Designing a minibinder for a MerR family transcriptional regulator

The target is a MerR family transcriptional regulator from Bacillaceae.

Target sequence: MECASNGTEKLRIGELANLSNVTKRTIDYYTSIGLLKAERSASNYRVYSIDAVDKLKMIEKCKADSMSLVEIRNLLSTDRVTNTDPNELINSMQTLEKEANKIVEYINENKLNKEDFLRKHLSSESMTLLKSLILLLV

Starting binder sequence: QDPDFRRRVARLLRALVSQMERVREFRRRSRDDKDDEDSEIYRRLRAMLVRIARKLIDLFFARDD

The predicted pose of the binder on its target:
Amino acid sequence: MECASNGTEKLRIGELANLSNVTKRTIDYYTSIGLLKAERSASNYRVYSIDAVDKLKMIEKCKADSMSLVEIRNLLSTDRVTNTDPNELINSMQTLEKEANKIVEYINENKLNKEDFLRKHLSSESMTLLKSLILLLV
Amino acid sequence: QDPDFRRRVARLLRALVSQMERVREFRRRSRDDKDDEDSEIYRRLRAMLVRIARKLIDLFFARDD
Repeated sequence: MECASNGTEKLRIGELANLSNVTKRTIDYYTSIGLLKAERSASNYRVYSIDAVDKLKMIEKCKADSMSLVEIRNLLSTDRVTNTDPNELINSMQTLEKEANKIVEYINENKLNKEDFLRKHLSSESMTLLKSLILLLV
Repeated sequence: QDPDFRRRVARLLRALVSQMERVREFRRRSRDDKDDEDSEIYRRLRAMLVRIARKLIDLFFARDD
């Protein structure tokens, strides 16, 4: 089985499951809904890129934060990042501004919990994302 | 407090970073075409992104005095 050079950077589903600590059933499911991309080897069996290990770890973390699979798909999709129609971008930004305004309004109505909110309601991932946005403003 | 609120905040932040990357890609493509309407659209998109990000940063880091 060592004769396939694709095996050095590609993983079969069993190998991926072992490295990621995720069941084969879960990997199959994520593949079927487009969260993971499978390729075909020269022998026509499914293989995954080695970076699928990191993708699975991120998917599991996002699920632990109660993200929907649709939200996770949008986060991981490189095709959507490269599809930059300006009207769609403007519409998406307007929707995000509406959501941001709702969050501002909710917190302002509950002023007593501002400091407690930061400690209890922001995950380490959310803090990292917020820091990335701060760099945009510099 | 509200588990739905935490989820909405995380969702918003992830979406906003994704839009930031899309705006950067739009800028990269339009620089190859050399400005004009694309430069104006980029400035508008960046201004919207900055406005939203500033709201969130002010909310989470502002002193309540």

All structures and effects on binding described here are computed predictions, not laboratory measurements.

1. What happens when the binder's second helix changes leucine 49 to histidine and phenylalanine 60 to isoleucine? Predicted affinity decreases, so the starting design remains the current lead. Position 49 leaves the target's Met93 for Leu136 and Leu137, while the smaller Ile60 keeps target Leu118 and Leu130 but loses Phe117 and Leu122. Thinner hydrophobic packing is a plausible cause, though either change could be responsible.

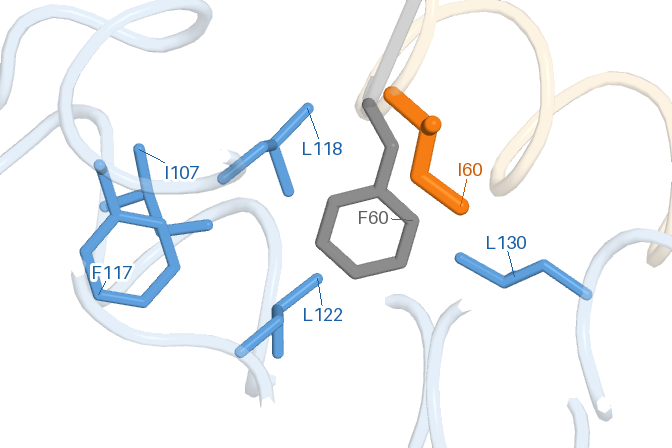
Phenylalanine 60 to isoleucine, with the old side chain gray, the new one orange, and target Ile107, Phe117, Leu118, Leu122 and Leu130 blue. Each close-up shows one of several predicted models, with close polar atoms joined by dashes; the text follows the consensus of the predictions, so the two can differ.

2. What about arginine 6 to alanine, in the binder's first helix? Predicted affinity holds steady, and the mutant is set aside. Both side chains rest against the target's His121, suggesting that arginine's length and charge add little in this setting.

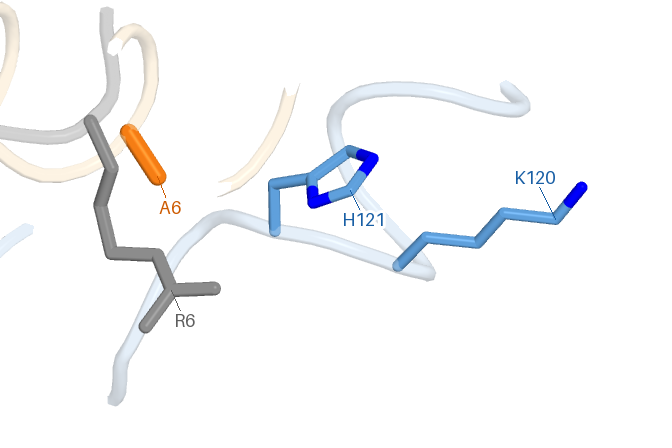
Arginine 6 to alanine, beside target Lys120 and His121.

3. How does the binder fare with phenylalanine 5 to valine and leucine 49 to histidine? Its predicted affinity decreases, and neither change is kept. Val5 retains the target's Tyr106 and Phe117 but misses Ile103 and Ile107, which the aromatic ring reaches. His49 only grazes target Met93 and Leu137. Packing loosens at both sites, so the cost cannot be assigned to one.

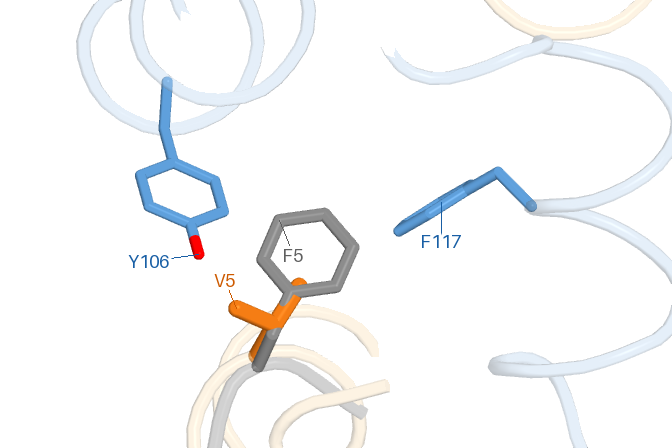
Phenylalanine 5 to valine near target Tyr106 and Phe117, with the old binder laid onto the new pose.

4. What follows from glutamine 1 to serine, at the binder's tip, with leucine 59 to isoleucine in its second helix? Predicted affinity increases, and this mutant becomes the current lead. Where Gln1 leans on the target's His121, Ser1 hydrogen bonds to it through its own backbone. Ile59 keeps leucine's target partners, Val104 and Ile107. The new bond or a better hydrophobic fit could explain the gain.

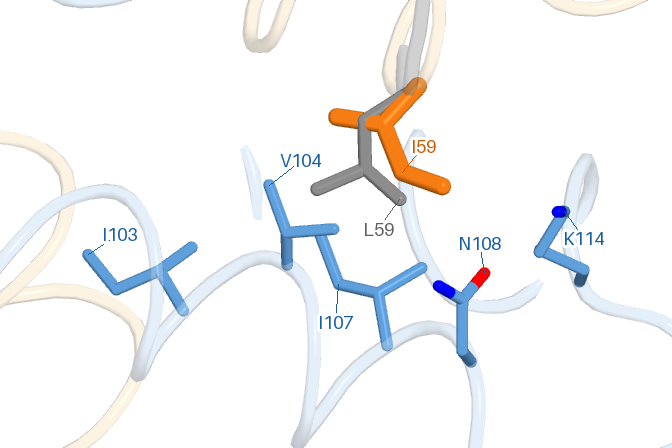
Leucine 59 to isoleucine, near target Val104, Ile107 and Lys114.

5. How do alanine 15 to valine and leucine 16 to lysine affect binding? Predicted affinity decreases sharply, and the pair is dropped. In the current lead, both first-helix positions touch the target's Leu96, and Leu16 also meets target Leu133. The mutant cannot be placed reliably, so its contacts are unknown. Burying a charge among leucines is probably costly, though valine might also crowd the site.

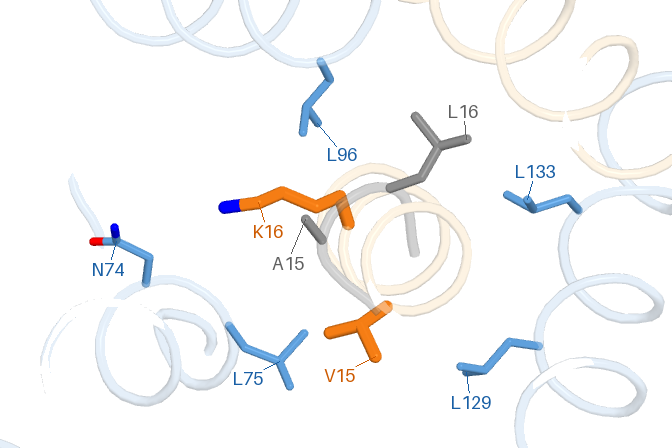
Alanine 15 to valine and leucine 16 to lysine, laid onto the earlier design's pose near target Leu96, Leu129 and Leu133.

6. What if the changes are arginine 8 to glutamate and lysine 55 to arginine? There is little movement in predicted affinity, and the current lead stands. Position 8 gives up its salt bridge to the target's Glu99. Position 55 loses its bridge to target Glu97, but still hydrogen bonds to Asn101 and now touches Val104. These bridges may be dispensable, or the new packing may offset them.

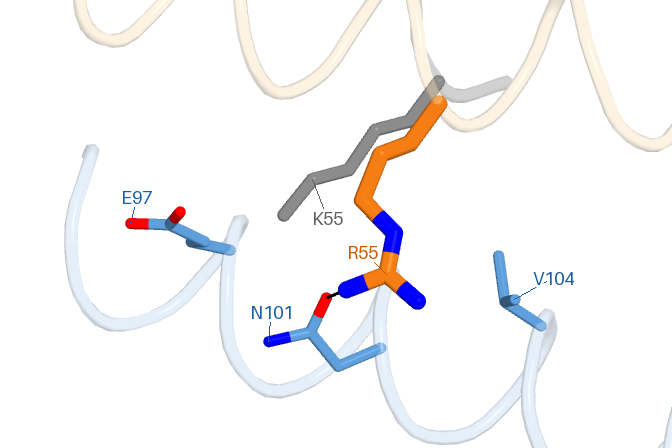
Lysine 55 to arginine, with target Glu97, Asn101 and Val104.

7. Where do leucine 13 to isoleucine and phenylalanine 26 to leucine, both in the first helix, take the design? They bring a large decrease in predicted affinity and are discarded. Leu13 lies against the target's Ser126, Leu129 and Leu130, whereas isoleucine, branching nearer the backbone, meets Leu122 and Leu130. Leu26 loses the ring's hold on target Pro86 and Leu89. Shape seems to matter even when side chains stay hydrophobic.

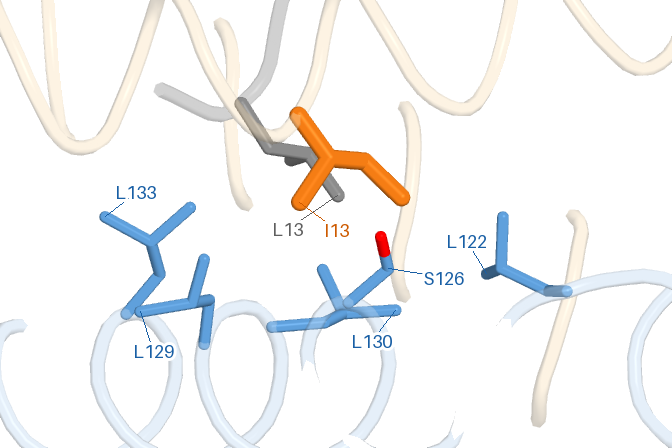
Leucine 13 to isoleucine, among target Leu122, Ser126, Leu129 and Leu130.

8. What comes of aspartate 2 to leucine together with isoleucine 52 to threonine? Predicted affinity increases, and both changes join the current lead. Asp2 hardly reaches the target's His121, while Leu2 settles against it. In the second helix, Thr52 preserves contact with target Met93 and Glu97. Elsewhere, binder Arg6 and Gln19 gain hydrogen bonds to the target's backbone. Better packing around His121 may help, but neither change is tested alone.

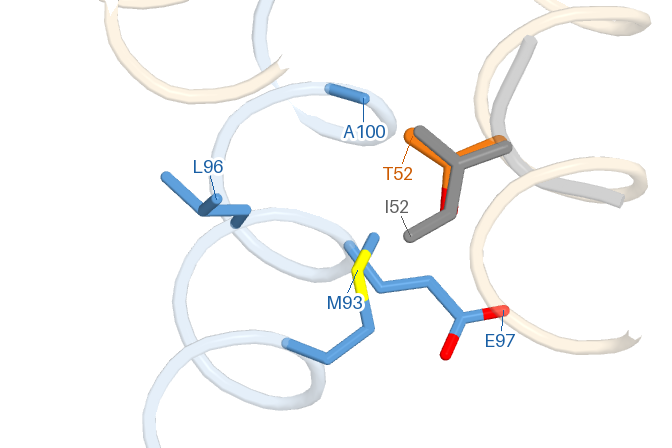
Isoleucine 52 to threonine, facing target Met93, Leu96, Glu97 and Ala100.

9. Does alanine 10 to arginine, in the first helix, make a difference? Predicted affinity is essentially unchanged, so alanine stays. Ala10 only brushes the target, whereas Arg10 forms a salt bridge with its Asp65, bonds to that residue's backbone and touches Glu125. The cost of ordering and desolvating a long, charged side chain may cancel these gains.

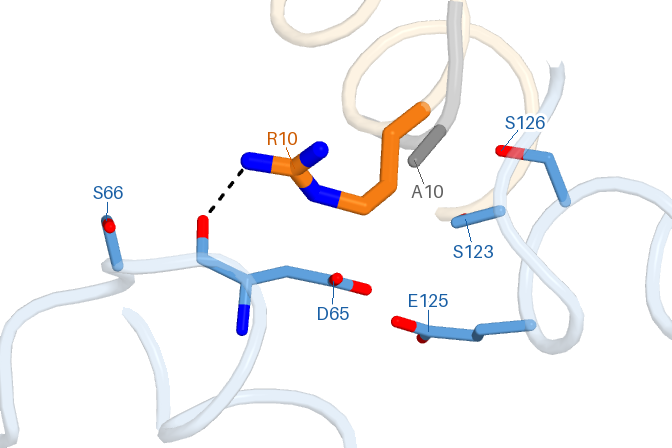
Alanine 10 to arginine, near target Asp65, Glu125 and Ser126.

10. What does leucine 13 to threonine do? It decreases predicted affinity steeply, and leucine is retained. Thr13 still meets the target's Leu129 and Leu130 but loses Ser126, and neighbouring binder Arg14 slips off target Cys62 and Met67. A short, polar side chain probably fills this largely hydrophobic site poorly.

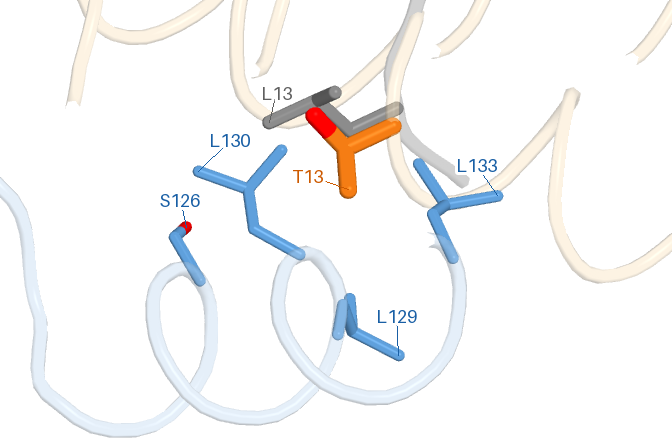
Leucine 13 to threonine, with target Ser126, Leu129, Leu130 and Leu133.

11. How does phenylalanine 5 to valine behave on its own? Predicted affinity decreases, leaving the current lead in place. Valine keeps the target's Tyr106 and Ile107 and picks up Phe117, but loses Ile103, while binder Val9 parts from target Leu122. The larger ring likely fills this hydrophobic patch more completely.

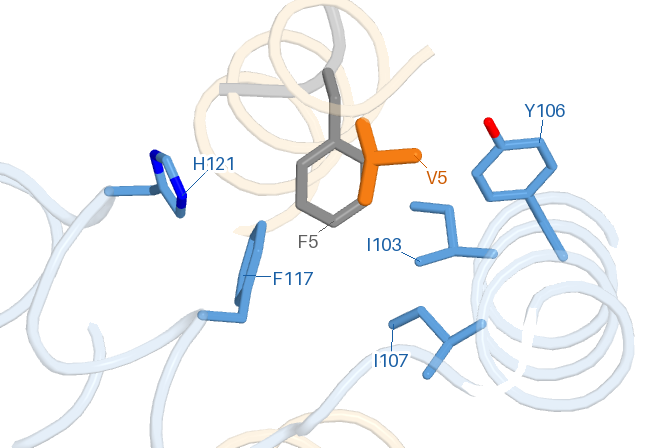
Phenylalanine 5 to valine, among target Ile103, Tyr106, Ile107 and Phe117.

12. What does arginine 6 to alanine do in the current lead? Predicted affinity increases, and the change is carried forward. Ala6 gives up a hydrogen bond to the backbone of target His121, yet lies against both His121 and Phe117, and binder Phe5 now reaches target Leu112. The same change is neutral in mutant 2, so its value appears to depend on context, perhaps the nearby Ser1 and Leu2 of the binder.

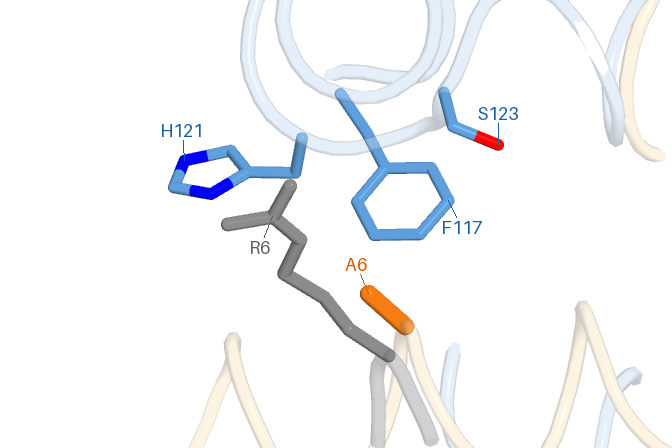
Arginine 6 to alanine, beside target Phe117, His121 and Ser123.

13. What if alanine 10 to arginine is paired with alanine 15 to leucine? Predicted affinity stays level, and both alanines remain. Arg10 again forms a salt bridge with the target's Asp65, and Leu15 adds target Met67 and Glu71 to the existing Leu96 contact. Losses elsewhere, including that between binder Ala6 and target His121, may balance the additions.

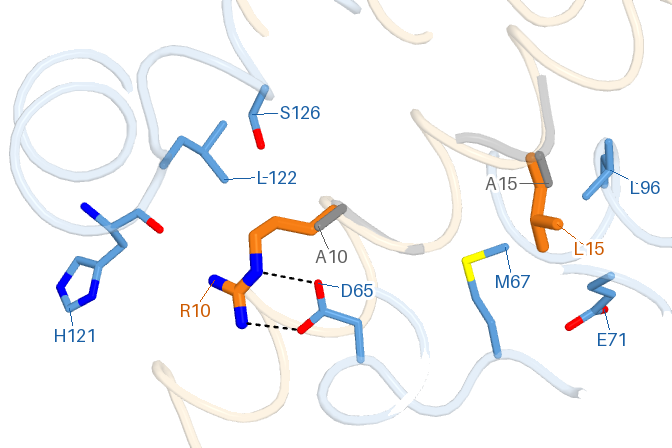
Alanine 10 to arginine and alanine 15 to leucine, near target Asp65, Met67, Glu71 and Leu96.

14. How about arginine 44 to glutamine and lysine 55 to leucine, in the second helix? The mutant roughly matches the current lead in predicted affinity and is not adopted. Gln44 largely withdraws from the target's Ile90, and Leu55 cannot make lysine's hydrogen bond to target Asn101. Neither interaction looks essential.

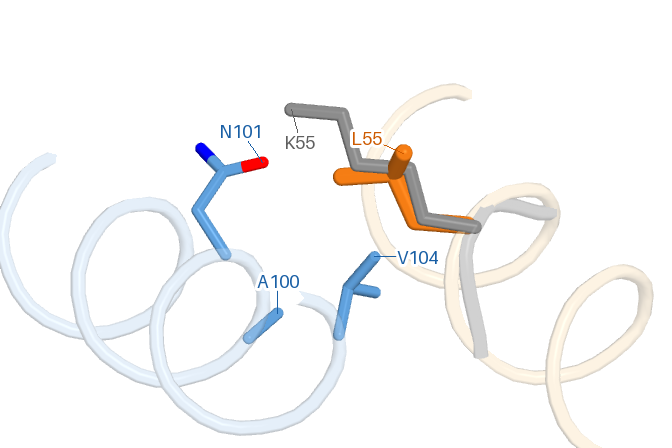
Lysine 55 to leucine, with target Ala100, Asn101 and Val104.

15. What results from leucine 13 to threonine plus arginine 29 to glutamate? A large decrease in predicted affinity rules the pair out. Thr13 again loses the target's Ser126. Late in the first helix, Glu29 lacks arginine's hydrogen bonds to target Thr84 and the backbone of Thr82. Mutant 10 suggests that threonine could account for the drop, leaving glutamate's share uncertain.

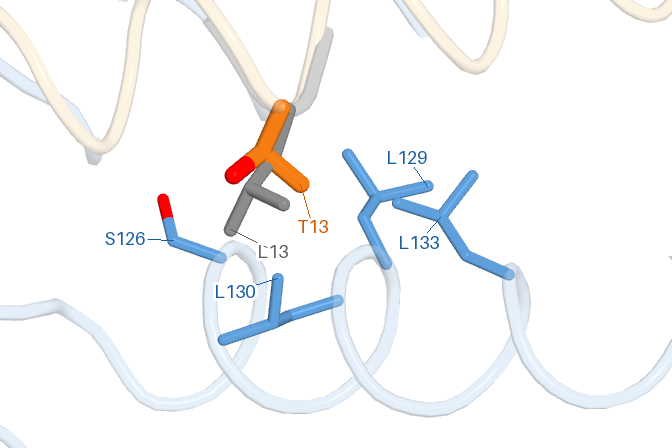
Leucine 13 to threonine, facing target Ser126, Leu129, Leu130 and Leu133.

16. Do arginine 46 to alanine and aspartate 64 to valine shift anything? Predicted affinity barely moves, and the current lead is unaltered. Ala46, in the second helix, forfeits a hydrogen bond to the backbone of target Leu136, which apparently contributes little. Position 64, in the binder's tail, has no lasting contact with the target as either residue.

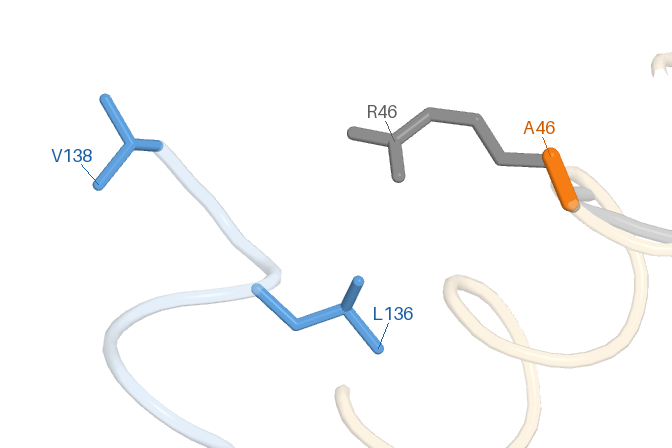
Arginine 46 to alanine, near target Leu136 and Val138.

17. What is the effect of leucine 49 to histidine alone? Predicted affinity is about the same, so leucine stays. Histidine takes over the contact with the target's Met93, although binder Arg46 loses its bond to target Leu136. This points toward the phenylalanine changes as the trouble in mutants 1 and 3, with the caution that His49 sits differently in those designs.

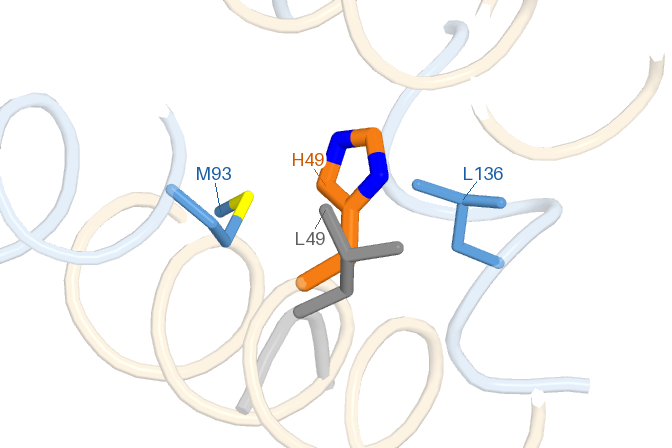
Leucine 49 to histidine, with target Met93 and Leu136.

18. And when leucine 49 to histidine comes with alanine 62 to glycine? No clear difference in predicted affinity emerges, and neither is kept. His49 still rests on the target's Met93. In the binder's tail, Gly62 turns a glancing contact with target Lys114 into a backbone hydrogen bond, whose benefit may be offset by glycine's flexibility.

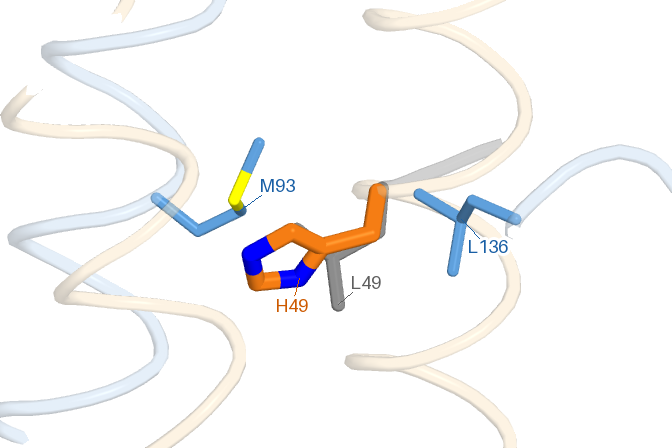
Leucine 49 to histidine, beside target Met93 and Leu136.

19. How does phenylalanine 5 to valine combine with arginine 29 to glutamate? Predicted affinity decreases greatly, and the mutant is rejected. Val5 loses the target's Ile103 and Leu112, while Glu29 bonds to target Thr84 but not to the backbone of Thr82. The drop exceeds that for valine alone in mutant 11, hinting that Arg29 matters, although the two mutants also differ at position 6.

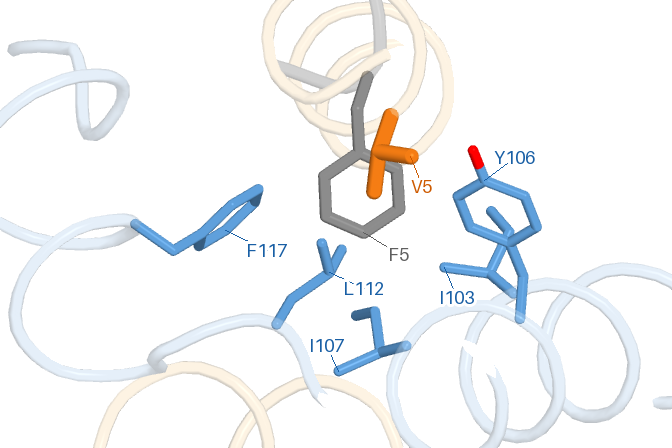
Phenylalanine 5 to valine, among target Ile103, Tyr106, Ile107, Leu112 and Phe117.

The best design is mutant 12, which carries glutamine 1 to serine, aspartate 2 to leucine, arginine 6 to alanine, isoleucine 52 to threonine and leucine 59 to isoleucine. Its predicted affinity is far above that of the start, and its interface is modelled with confidence.

Final binder sequence: SLPDFARRVARLLRALVSQMERVREFRRRSRDDKDDEDSEIYRRLRAMLVRTARKLIDIFFARDD

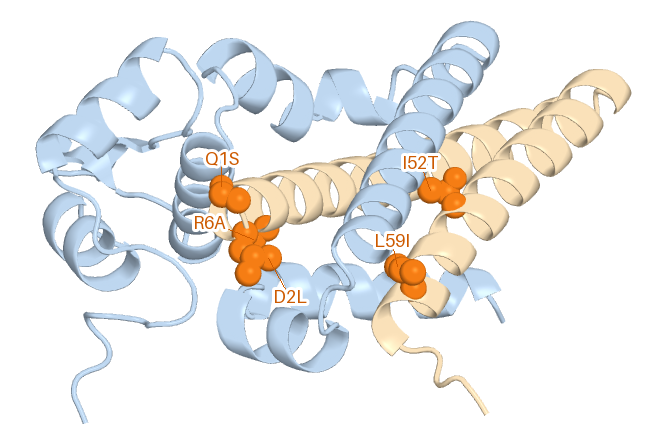
The whole final complex, with the target pale blue, the binder pale orange and the side chains that differ from the start as orange spheres.

The predictions favor a binder with a closely fitted hydrophobic face. The clearest preferences are leucine at position 13, against target Ser126, Leu129 and Leu130, and phenylalanine at position 5, against target Ile103, Tyr106 and Ile107. Paired changes suggest, less firmly, keeping the binder's hydrophobic Leu16, aromatic Phe26 and Phe60, and hydrogen-bonding Arg29. Near target Phe117 and His121, the favored arrangement is a small Ala6 alongside Ser1 and a nonpolar Leu2. Binder Thr52 and Ile59 accompany gains, but their separate contributions are unknown.

The predictions disfavor a small side chain at binder position 5, a short polar one at 13 and, probably, a charge at 16. They are largely indifferent to adding a salt bridge at position 10 or removing polar contacts at 8, 46 and 55, so preserving the hydrophobic fit comes first.